Mutating a nanobody against an mRNA interferase

The target was an mRNA interferase with this sequence: MGRPGLIWRGEVYYVDLGRPIGHEPAFRRLAVVVSVDILNNGPGGLVIVVPITTASYGLRSHVELEPDGSGLDHTSYARCDQLRVVSVERLSSRQGMIRPDQMRAIDQALRFVLDL

The starting design was a nanobody (VHH): EVQLVESGGRLVRTGGSLRLSCAASGSTSGVLLYGWFRQAPGKEREVVALIFRNVKMTWHADFVKGRFTISRDNAKNTVYLQMNSLKPEDTAVYYCAAANLFANAIYWGQGTQVTVSS

Folding the sequences together gives this model.
Amino acid sequence: MGRPGLIWRGEVYYVDLGRPIGHEPAFRRLAVVVSVDILNNGPGGLVIVVPITTASYGLRSHVELEPDGSGLDHTSYARCDQLRVVSVERLSSRQGMIRPDQMRAIDQALRFVLDL
Amino acid sequence: EVQLVESGGRLVRTGGSLRLSCAASGSTSGVLLYGWFRQAPGKEREVVALIFRNVKMTWHADFVKGRFTISRDNAKNTVYLQMNSLKPEDTAVYYCAAANLFANAIYWGQGTQVTVSS
């Protein structure tokens, strides 16, 4: 997998998905980038992400992710129904990349969520 | 293939309002989000606003926040940009865009010129 210092579809980052109050650190969550690379690295500085959690399974909109190569410590779930647009400034540390088969499963879950 | 046709761009005075439309046609089943971008002379194209196809999530650039609103009519397969409190720096060609993440593609319209006079 290429890692040229750009943001790639399928990469896992720590992302601030909530607004900090005052000067407190933002609540950080793992998320997978699901937007196209031309948007990820284009003008505007935005990505679309799907939050990751270790809780819950069995929902069609949730995709199981394995730890291997992704930077996850445990079996985890991409909550595709909770996709968000975030500034690239909210991406902190890159953790890894999910496998292509996991990205395809996310594609299917996104189709389901978006009625495609 | 997705075709996007923008309309509604014209000359308006500072402080005025304008509504842009983008009619989408063709193979839109894979489109996850639509957006408006703009390009002023001598500047790079920049994102103005985004809207997800089947959810009411929207995003607006800080330079238009509170003045512009993206919206969508699913029945007409049309995306709108309501532009209020226009300033001369809003002068640009405005482009509609559609992103098909499954084909890793962005489709662009031809653009519609907005000119804001002092």

All structures here were predicted, and each verdict on binding was computed from them rather than measured. Residues are numbered sequentially along each chain, not by an antibody scheme.

The starting nanobody sat on a largely hydrophobic surface. Its CDR1 residue Leu32 and CDR2 residues Arg53 and Asn54 met the target's C-terminal end around Leu114 and Leu116. Phe52, Met57 and Trp59 of CDR2 covered the target's Leu46, Ile48, Leu83 and Val85, while framework Val47 lay against Gly44 and Leu46. In CDR3, Leu101, Asn104 and Ile106 lined the target's Ser35, Val36 and Ile38, and Phe102 rested among its Asp107, Arg111 and Leu116. This design was the first baseline, the best design so far against which a variant was compared.

Variant 1. Mutating asparagine 100 to isoleucine and leucine 101 to glutamate in CDR3 reduced predicted binding. Asn100 had only grazed the target's Val36, while Leu101 had packed against Ser35 and Val36. The variant could not be placed reliably on the target. Putting a charge in place of a packed leucine was a plausible cause, but neither mutation was tested alone.

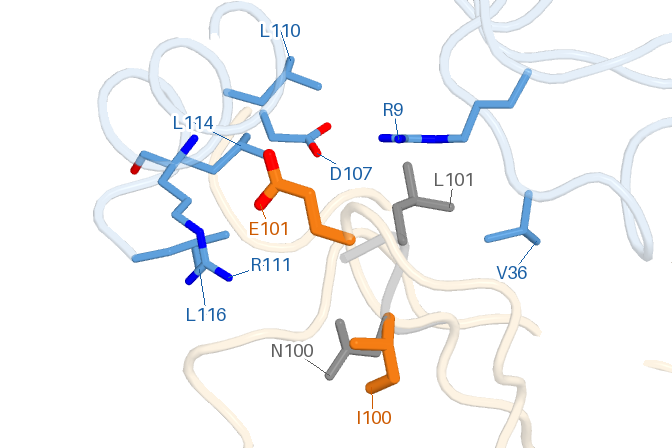
Leucine 101 to glutamate and asparagine 100 to isoleucine, overlaid on the earlier pose, with old side chains gray, new ones orange and target residues, including Arg9, Val36 and Leu110, blue. In every panel, a dashed line is a polar contact in that particular model; the description keeps to bonds found in a majority of the models.

Variant 2. Asparagine 54 to lysine in CDR2, together with alanine 99 to isoleucine in CDR3, improved the modelled interface. Position 54 shifted from the target's Leu114 to Asp115, a natural partner for lysine. Ala99 had made no consistent contact, whereas the larger Ile99 reached the target's Leu39, as the binder's Ile106 now did too. The binder's Leu32, Phe52 and Leu101 lost some packing. Both mutations were carried into the new baseline.

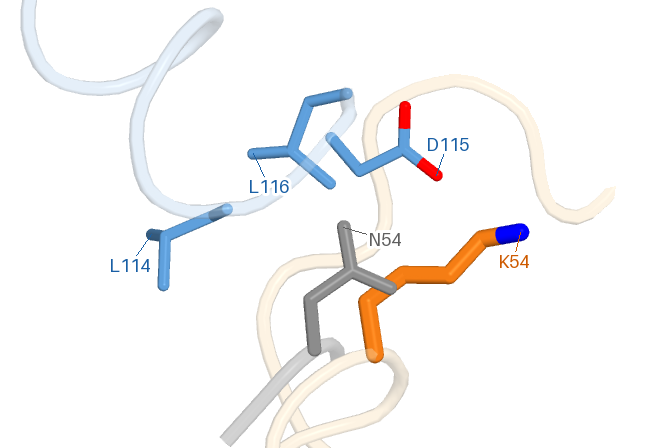
Asparagine 54 to lysine, beside the target's Leu114, Asp115 and Leu116.

Variant 3. With phenylalanine 52 changed to isoleucine in CDR2 and asparagine 104 to leucine in CDR3, the modelled interface deteriorated. Ile52 kept the target's Val85 but lost Leu83. Asn104 had hydrogen-bonded to the target backbone at Asp37 and Ile38, which a leucine side chain cannot do, and Leu104 settled against Val36 instead. Either loss could have outweighed the packing gained elsewhere.

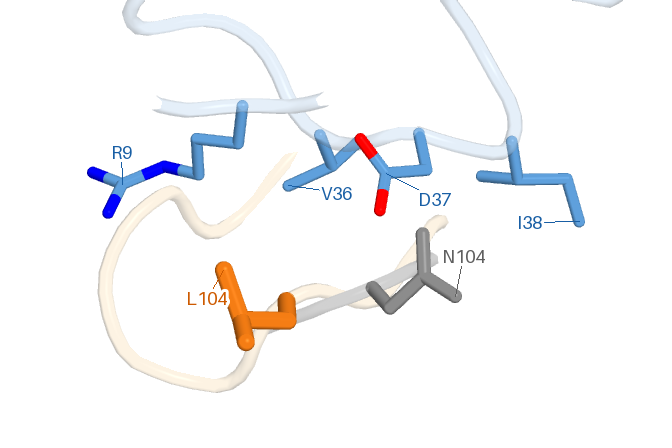
Asparagine 104 to leucine, with the target's Arg9, Val36, Asp37 and Ile38.

Variant 4. Phenylalanine 102 to leucine in CDR3 reduced predicted binding. Leucine still touched the target's Arg111 and Leu116 but no longer reached Asp107 on the helix. Hydrophobic character alone was apparently not enough, and the broad, flat ring probably filled this site better.

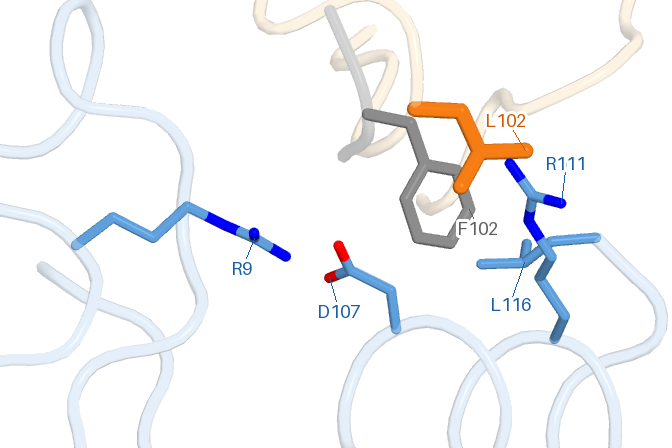
Phenylalanine 102 to leucine, among the target's Arg9, Asp107, Arg111 and Leu116.

Variant 5. Changing tryptophan 59 to isoleucine in CDR2 made the modelled interface deteriorate. Tryptophan had spanned the target's strand residues Leu46 and Val85, whereas isoleucine met only Val85, and the binder's Val55 also came away from the target's Leu114. New contacts by the binder's Asn104 and Ile106 did not appear to compensate.

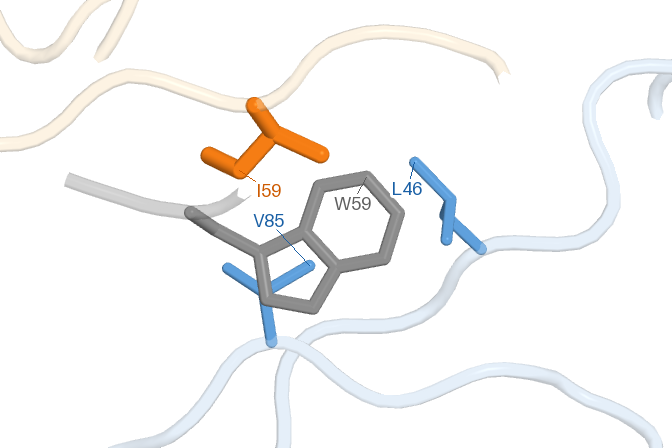
Tryptophan 59 to isoleucine, next to the target's Leu46 and Val85.

Variant 6. Isoleucine 106 to leucine in CDR3 left predicted binding essentially unchanged. Leucine stayed against the target's Ile38 while giving up Leu39, suggesting that a similar hydrophobic side chain could serve here without touching both. The baseline kept isoleucine.

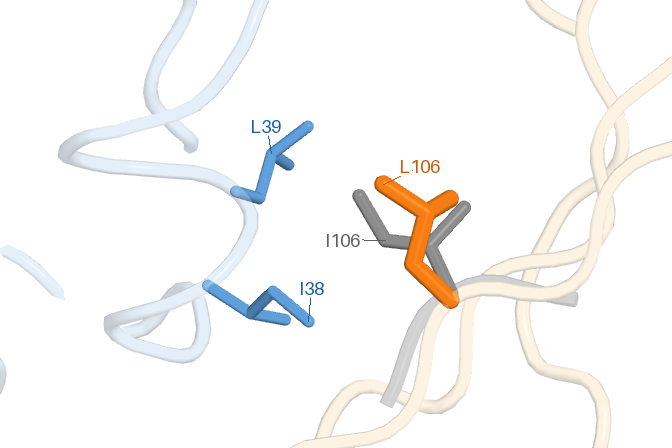
Isoleucine 106 to leucine, beside the target's Ile38 and Leu39.

Variant 7. When lysine 54 was mutated to isoleucine, predicted binding was reduced. The side chain left the target's Asp115 and lay against Leu114. A nonpolar contact seemed a poor exchange for a polar group next to the acidic end of the target.

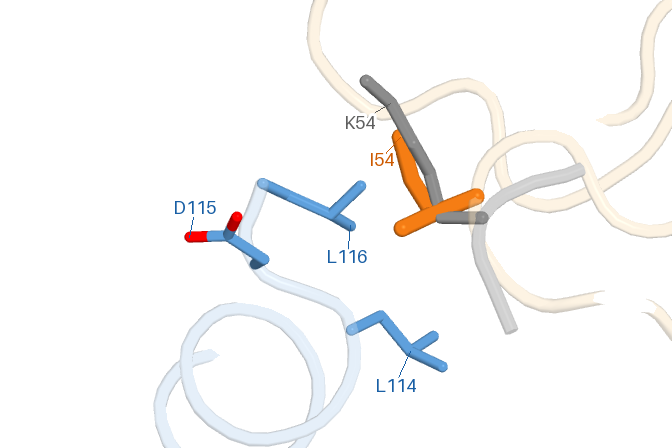
Lysine 54 to isoleucine, with the target's Leu114, Asp115 and Leu116.

Variant 8. Leucine 50 to aspartate and valine 55 to leucine, both in CDR2, sharply reduced predicted binding. Leu50 had rested on the target's Leu46 and Val85, and Val55 on Leu114. No dependable pose emerged for the variant. Burying a carboxylate against hydrophobic residues is costly, which made Asp50 the likelier cause, although the two mutations were never separated.

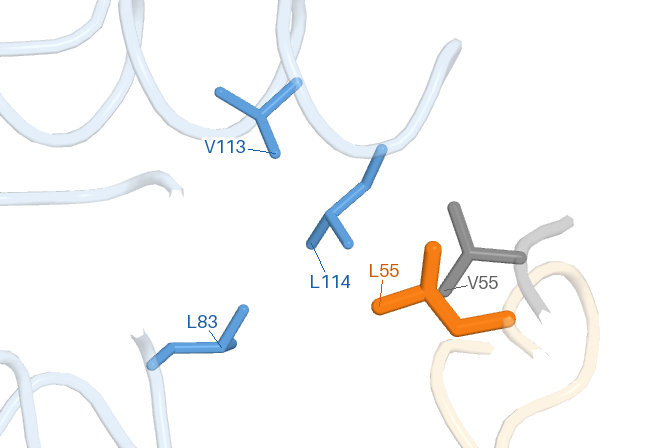
Valine 55 to leucine, near the target's Leu83, Val113 and Leu114.

Variant 9. Returning lysine 54 to asparagine left predicted binding about the same. Asn54 hydrogen-bonded to the backbone of the target's Asp115, so a positive charge appeared dispensable. This variant differed from the start only by Ile99, which pointed to that mutation as the main source of the gain in variant 2. Yet Ile99 lost its contact with the target's Leu39 here, so that contact alone did not explain the benefit. Lys54 stayed in the baseline.

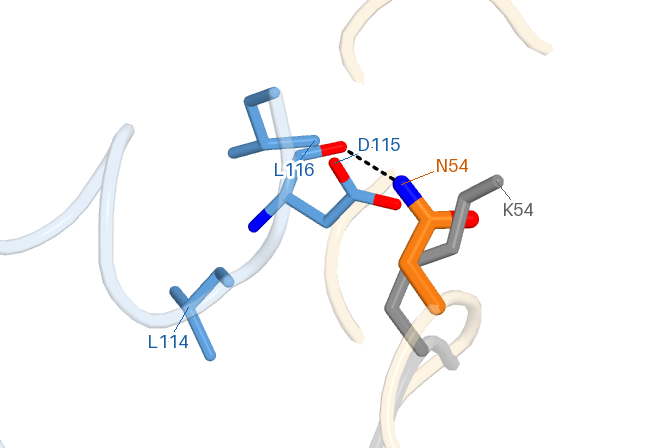
Lysine 54 to asparagine, alongside the target's Leu114, Asp115 and Leu116.

Variant 10. Tryptophan 59 to arginine reduced predicted binding. Arginine preserved the packing against the target's Leu46 and Val85 and added a hydrogen bond to the Val85 backbone, so the contacts did not account for the result. One possibility was the cost of holding a charged group on a hydrophobic patch.

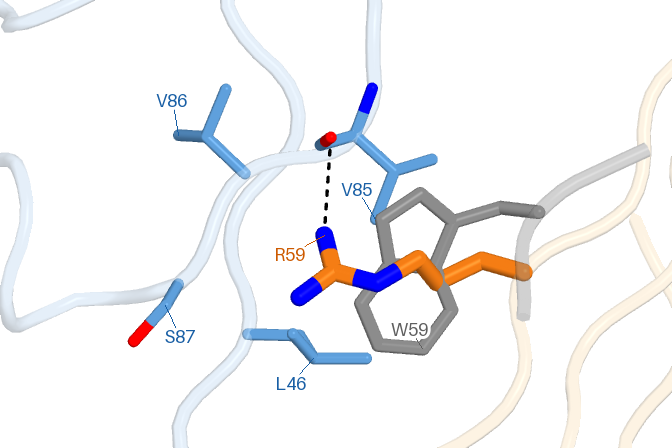
Tryptophan 59 to arginine, with the target's Leu46, Val85, Val86 and Ser87.

Variant 11. After mutation of phenylalanine 102 to asparagine, the modelled interface deteriorated severely. With the ring gone from the target's Asp107, Arg111 and Leu116, the nanobody could no longer be positioned with confidence. A small polar side chain presumably supplied even less of the necessary packing than leucine had.

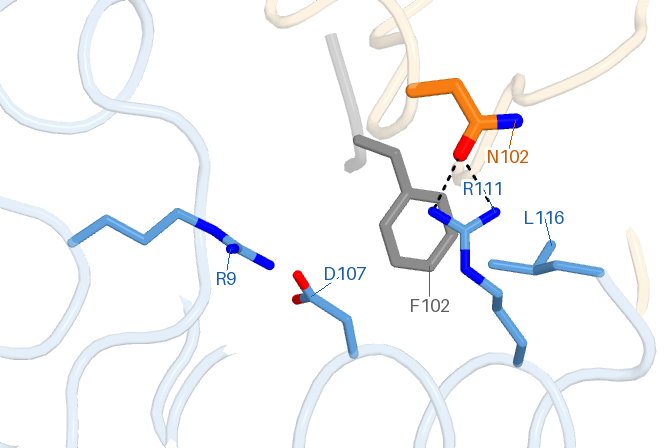
Phenylalanine 102 to asparagine, among the target's Arg9, Asp107, Arg111 and Leu116.

Variant 12. Reverting isoleucine 99 to alanine while changing isoleucine 106 to glutamate greatly reduced predicted binding. Both isoleucines had touched the target's Leu39, and Ile106 had also covered Ile38. The variant's placement was uncertain. It removed hydrophobic bulk and added a charge at the same patch, and this pair alone could not show which mattered more.

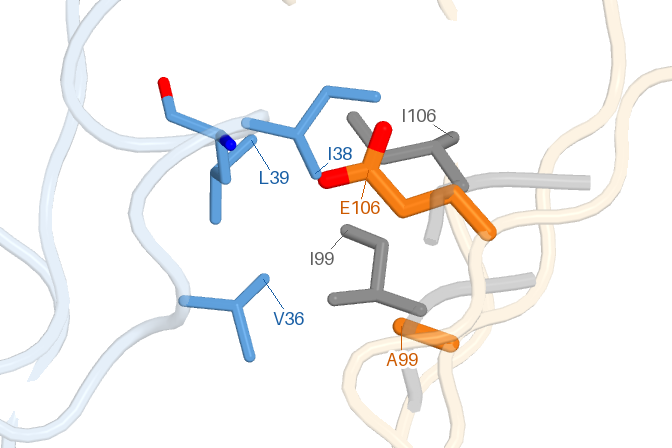
Isoleucine 106 to glutamate and isoleucine 99 to alanine, overlaid on the earlier pose with the target's Val36, Ile38 and Leu39.

Variant 13. Tryptophan 59 to isoleucine was combined with isoleucine 99 to tryptophan, and the modelled interface deteriorated. Ile59 again held the target's Val85 without Leu46, while Trp99 maintained the contact with Leu39. Because Ile59 alone had caused a similar setback, tryptophan at 99 was not shown to be harmful, but it brought no rescue.

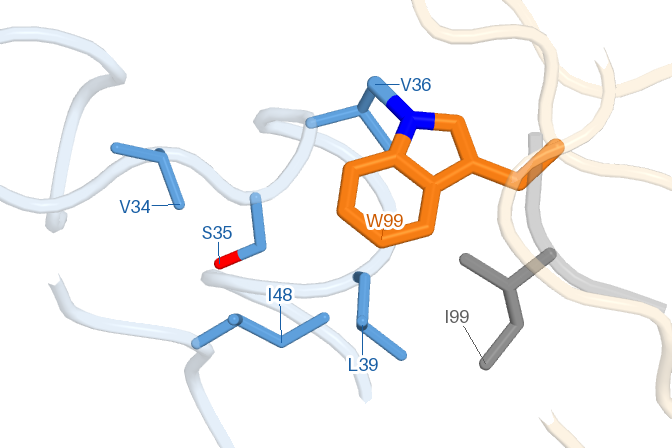
Isoleucine 99 to tryptophan, near the target's Val34, Ser35, Val36, Leu39 and Ile48.

Variant 14. In CDR3, asparagine 104 to tyrosine plus alanine 105 to serine reduced predicted binding. Tyr104 lay against the target's Arg9 and Val36, without asparagine's hydrogen bonds to the backbone of Asp37 and Ile38. Position 105 made only glancing contact before and after, and the binder's Ile106 lost the target's Leu39. As in variant 3, the missing hydrogen bonds were a plausible cause, though a second mutation clouded the comparison.

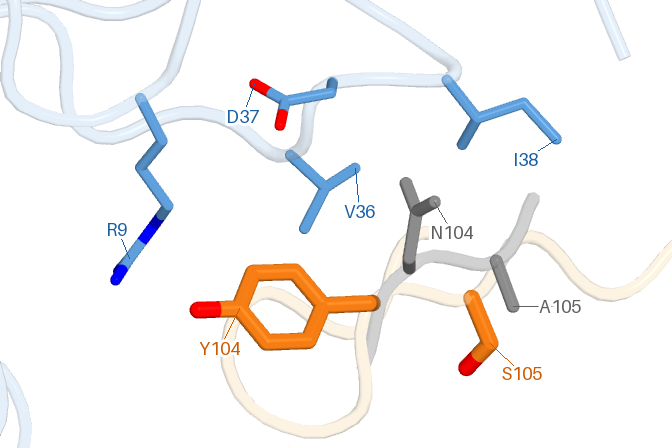
Asparagine 104 to tyrosine and alanine 105 to serine, with the target's Arg9, Val36, Asp37 and Ile38.

Variant 15. Isoleucine 106 to glutamate, this time alone, strongly reduced predicted binding. Where isoleucine had covered the target's Ile38 and Leu39, glutamate yielded no trustworthy pose. This mutation was therefore enough for a loss like that of variant 12. Since leucine had been tolerated, the patch appeared to need a nonpolar partner.

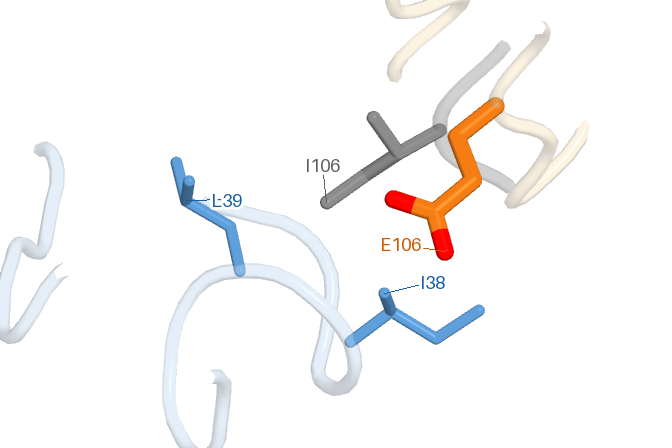
Isoleucine 106 to glutamate, beside the target's Ile38 and Leu39.

Variant 16. Leucine 32 to alanine in CDR1 greatly improved predicted binding. Leucine had packed against the target's Leu114, whereas alanine only brushed Leu114 and Leu116. The binder's Phe52 now reached Leu114, and its framework residues Phe37 and Glu44 met the target's Leu39 and Pro43, respectively, while its Ile99 and Ile106 let go of Leu39. Removing bulk may have allowed the whole nanobody to settle into a better fit. Ala32 joined Lys54 and Ile99 in the new baseline.

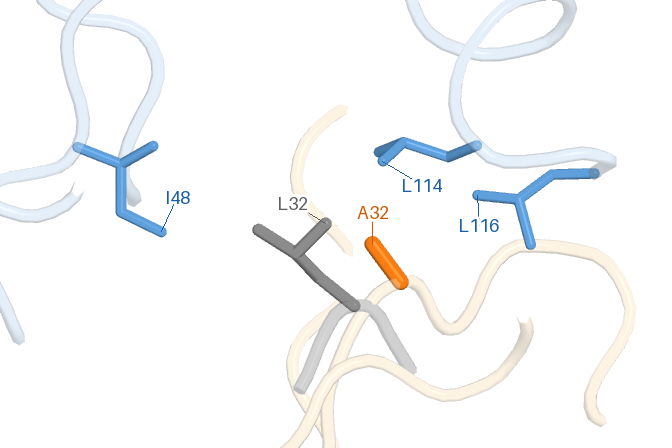
Leucine 32 to alanine, near the target's Ile48, Leu114 and Leu116.

Variant 17. With phenylalanine 102 mutated to tyrosine, the modelled interface deteriorated markedly. In this baseline, Phe102 touched the target's Leu110 as well as Asp107, Arg111 and Leu116. Tyrosine gained hydrogen bonds to the backbone of Asp107 and Arg111 but lost Leu110, and the binder's framework contacts rearranged. The added hydroxyl may have kept the ring from seating fully, at a cost the hydrogen bonds did not repay.

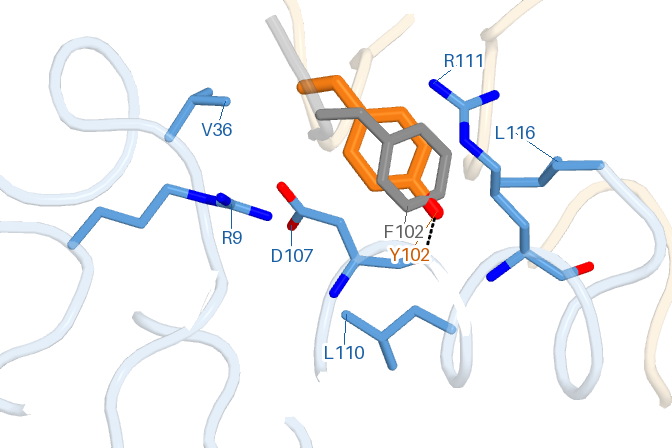
Phenylalanine 102 to tyrosine, with target residues including Asp107, Leu110, Arg111 and Leu116.

Variant 18. Tryptophan 59 to valine left predicted binding effectively unchanged. Valine touched both Leu46 and Val85 of the target, which isoleucine had not managed on the earlier baseline. Uncharged coverage of both residues thus seemed more important than size, although the fit adopted with Ala32 may have made the smaller residue acceptable. Trp59 was retained.

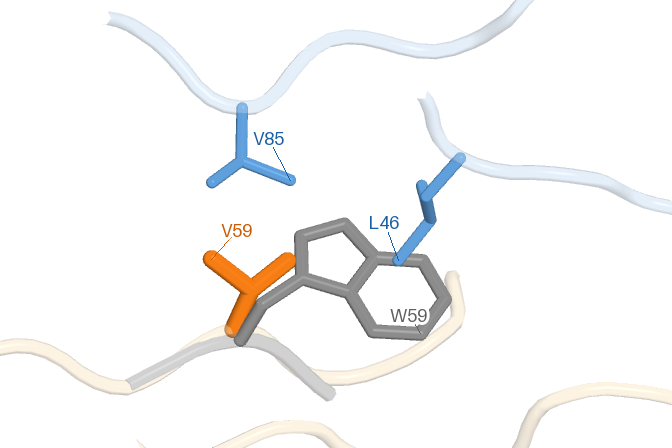
Tryptophan 59 to valine, next to the target's Leu46 and Val85.

Variant 19. Lysine 54 to arginine made no appreciable difference to the modelled interface. Lys54 by now formed a salt bridge with the target's Asp115, hydrogen-bonded to its backbone and packed against Asp115 and Leu116. Arginine, also long and positively charged, reproduced all of these interactions, and the baseline kept lysine.

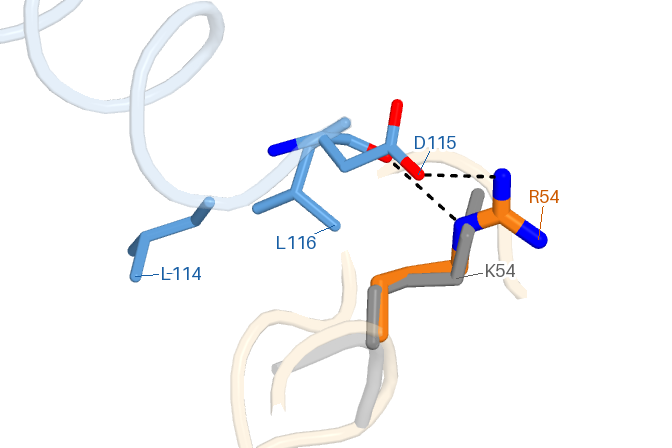
Lysine 54 to arginine, beside the target's Leu114, Asp115 and Leu116.

The best design overall was variant 16, which carried leucine 32 to alanine, asparagine 54 to lysine and alanine 99 to isoleucine. Its predicted binding was greatly improved over the start, and its interface was modelled with confidence.

Its sequence was: EVQLVESGGRLVRTGGSLRLSCAASGSTSGVALYGWFRQAPGKEREVVALIFRKVKMTWHADFVKGRFTISRDNAKNTVYLQMNSLKPEDTAVYYCAAINLFANAIYWGQGTQVTVSS

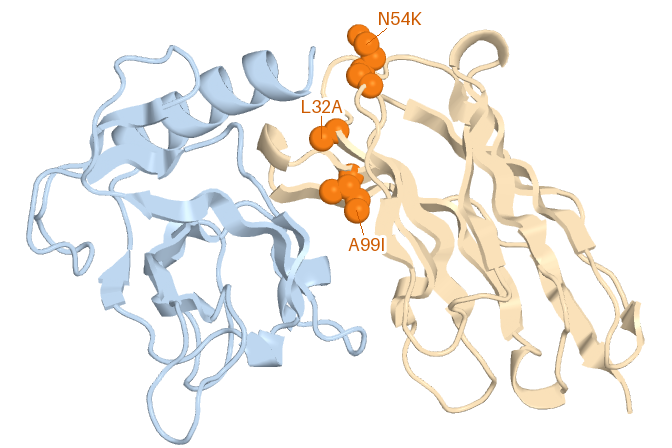
The whole final complex, with the target pale blue, the binder pale orange and side chains that differ from the start as orange spheres.

Against this target, the predictions favored a well-fitted hydrophobic surface with a few polar contacts. Binder position 102 was especially selective, preferring phenylalanine against the target's Asp107, Leu110, Arg111 and Leu116. Position 106 suited isoleucine or leucine over the target's Ile38, and position 59 suited an uncharged hydrophobic residue that reached both Leu46 and Val85. Alanine was much preferred to leucine at binder position 32, and isoleucine appeared preferable to alanine at 99, near the target's Val36 and Leu39.

Among the polar contacts, the predictions accepted lysine, arginine or asparagine at binder position 54, facing the target's Asp115. They also supported keeping the binder's Asn104 for its hydrogen bonds to the target's Asp37, and its Leu50, Phe52 and Leu101 for packing, although those four were only mutated alongside another residue. They argued against charges on the hydrophobic patches, isoleucine at 54, and either shrinking the side chain at 102 or adding a hydroxyl to its ring.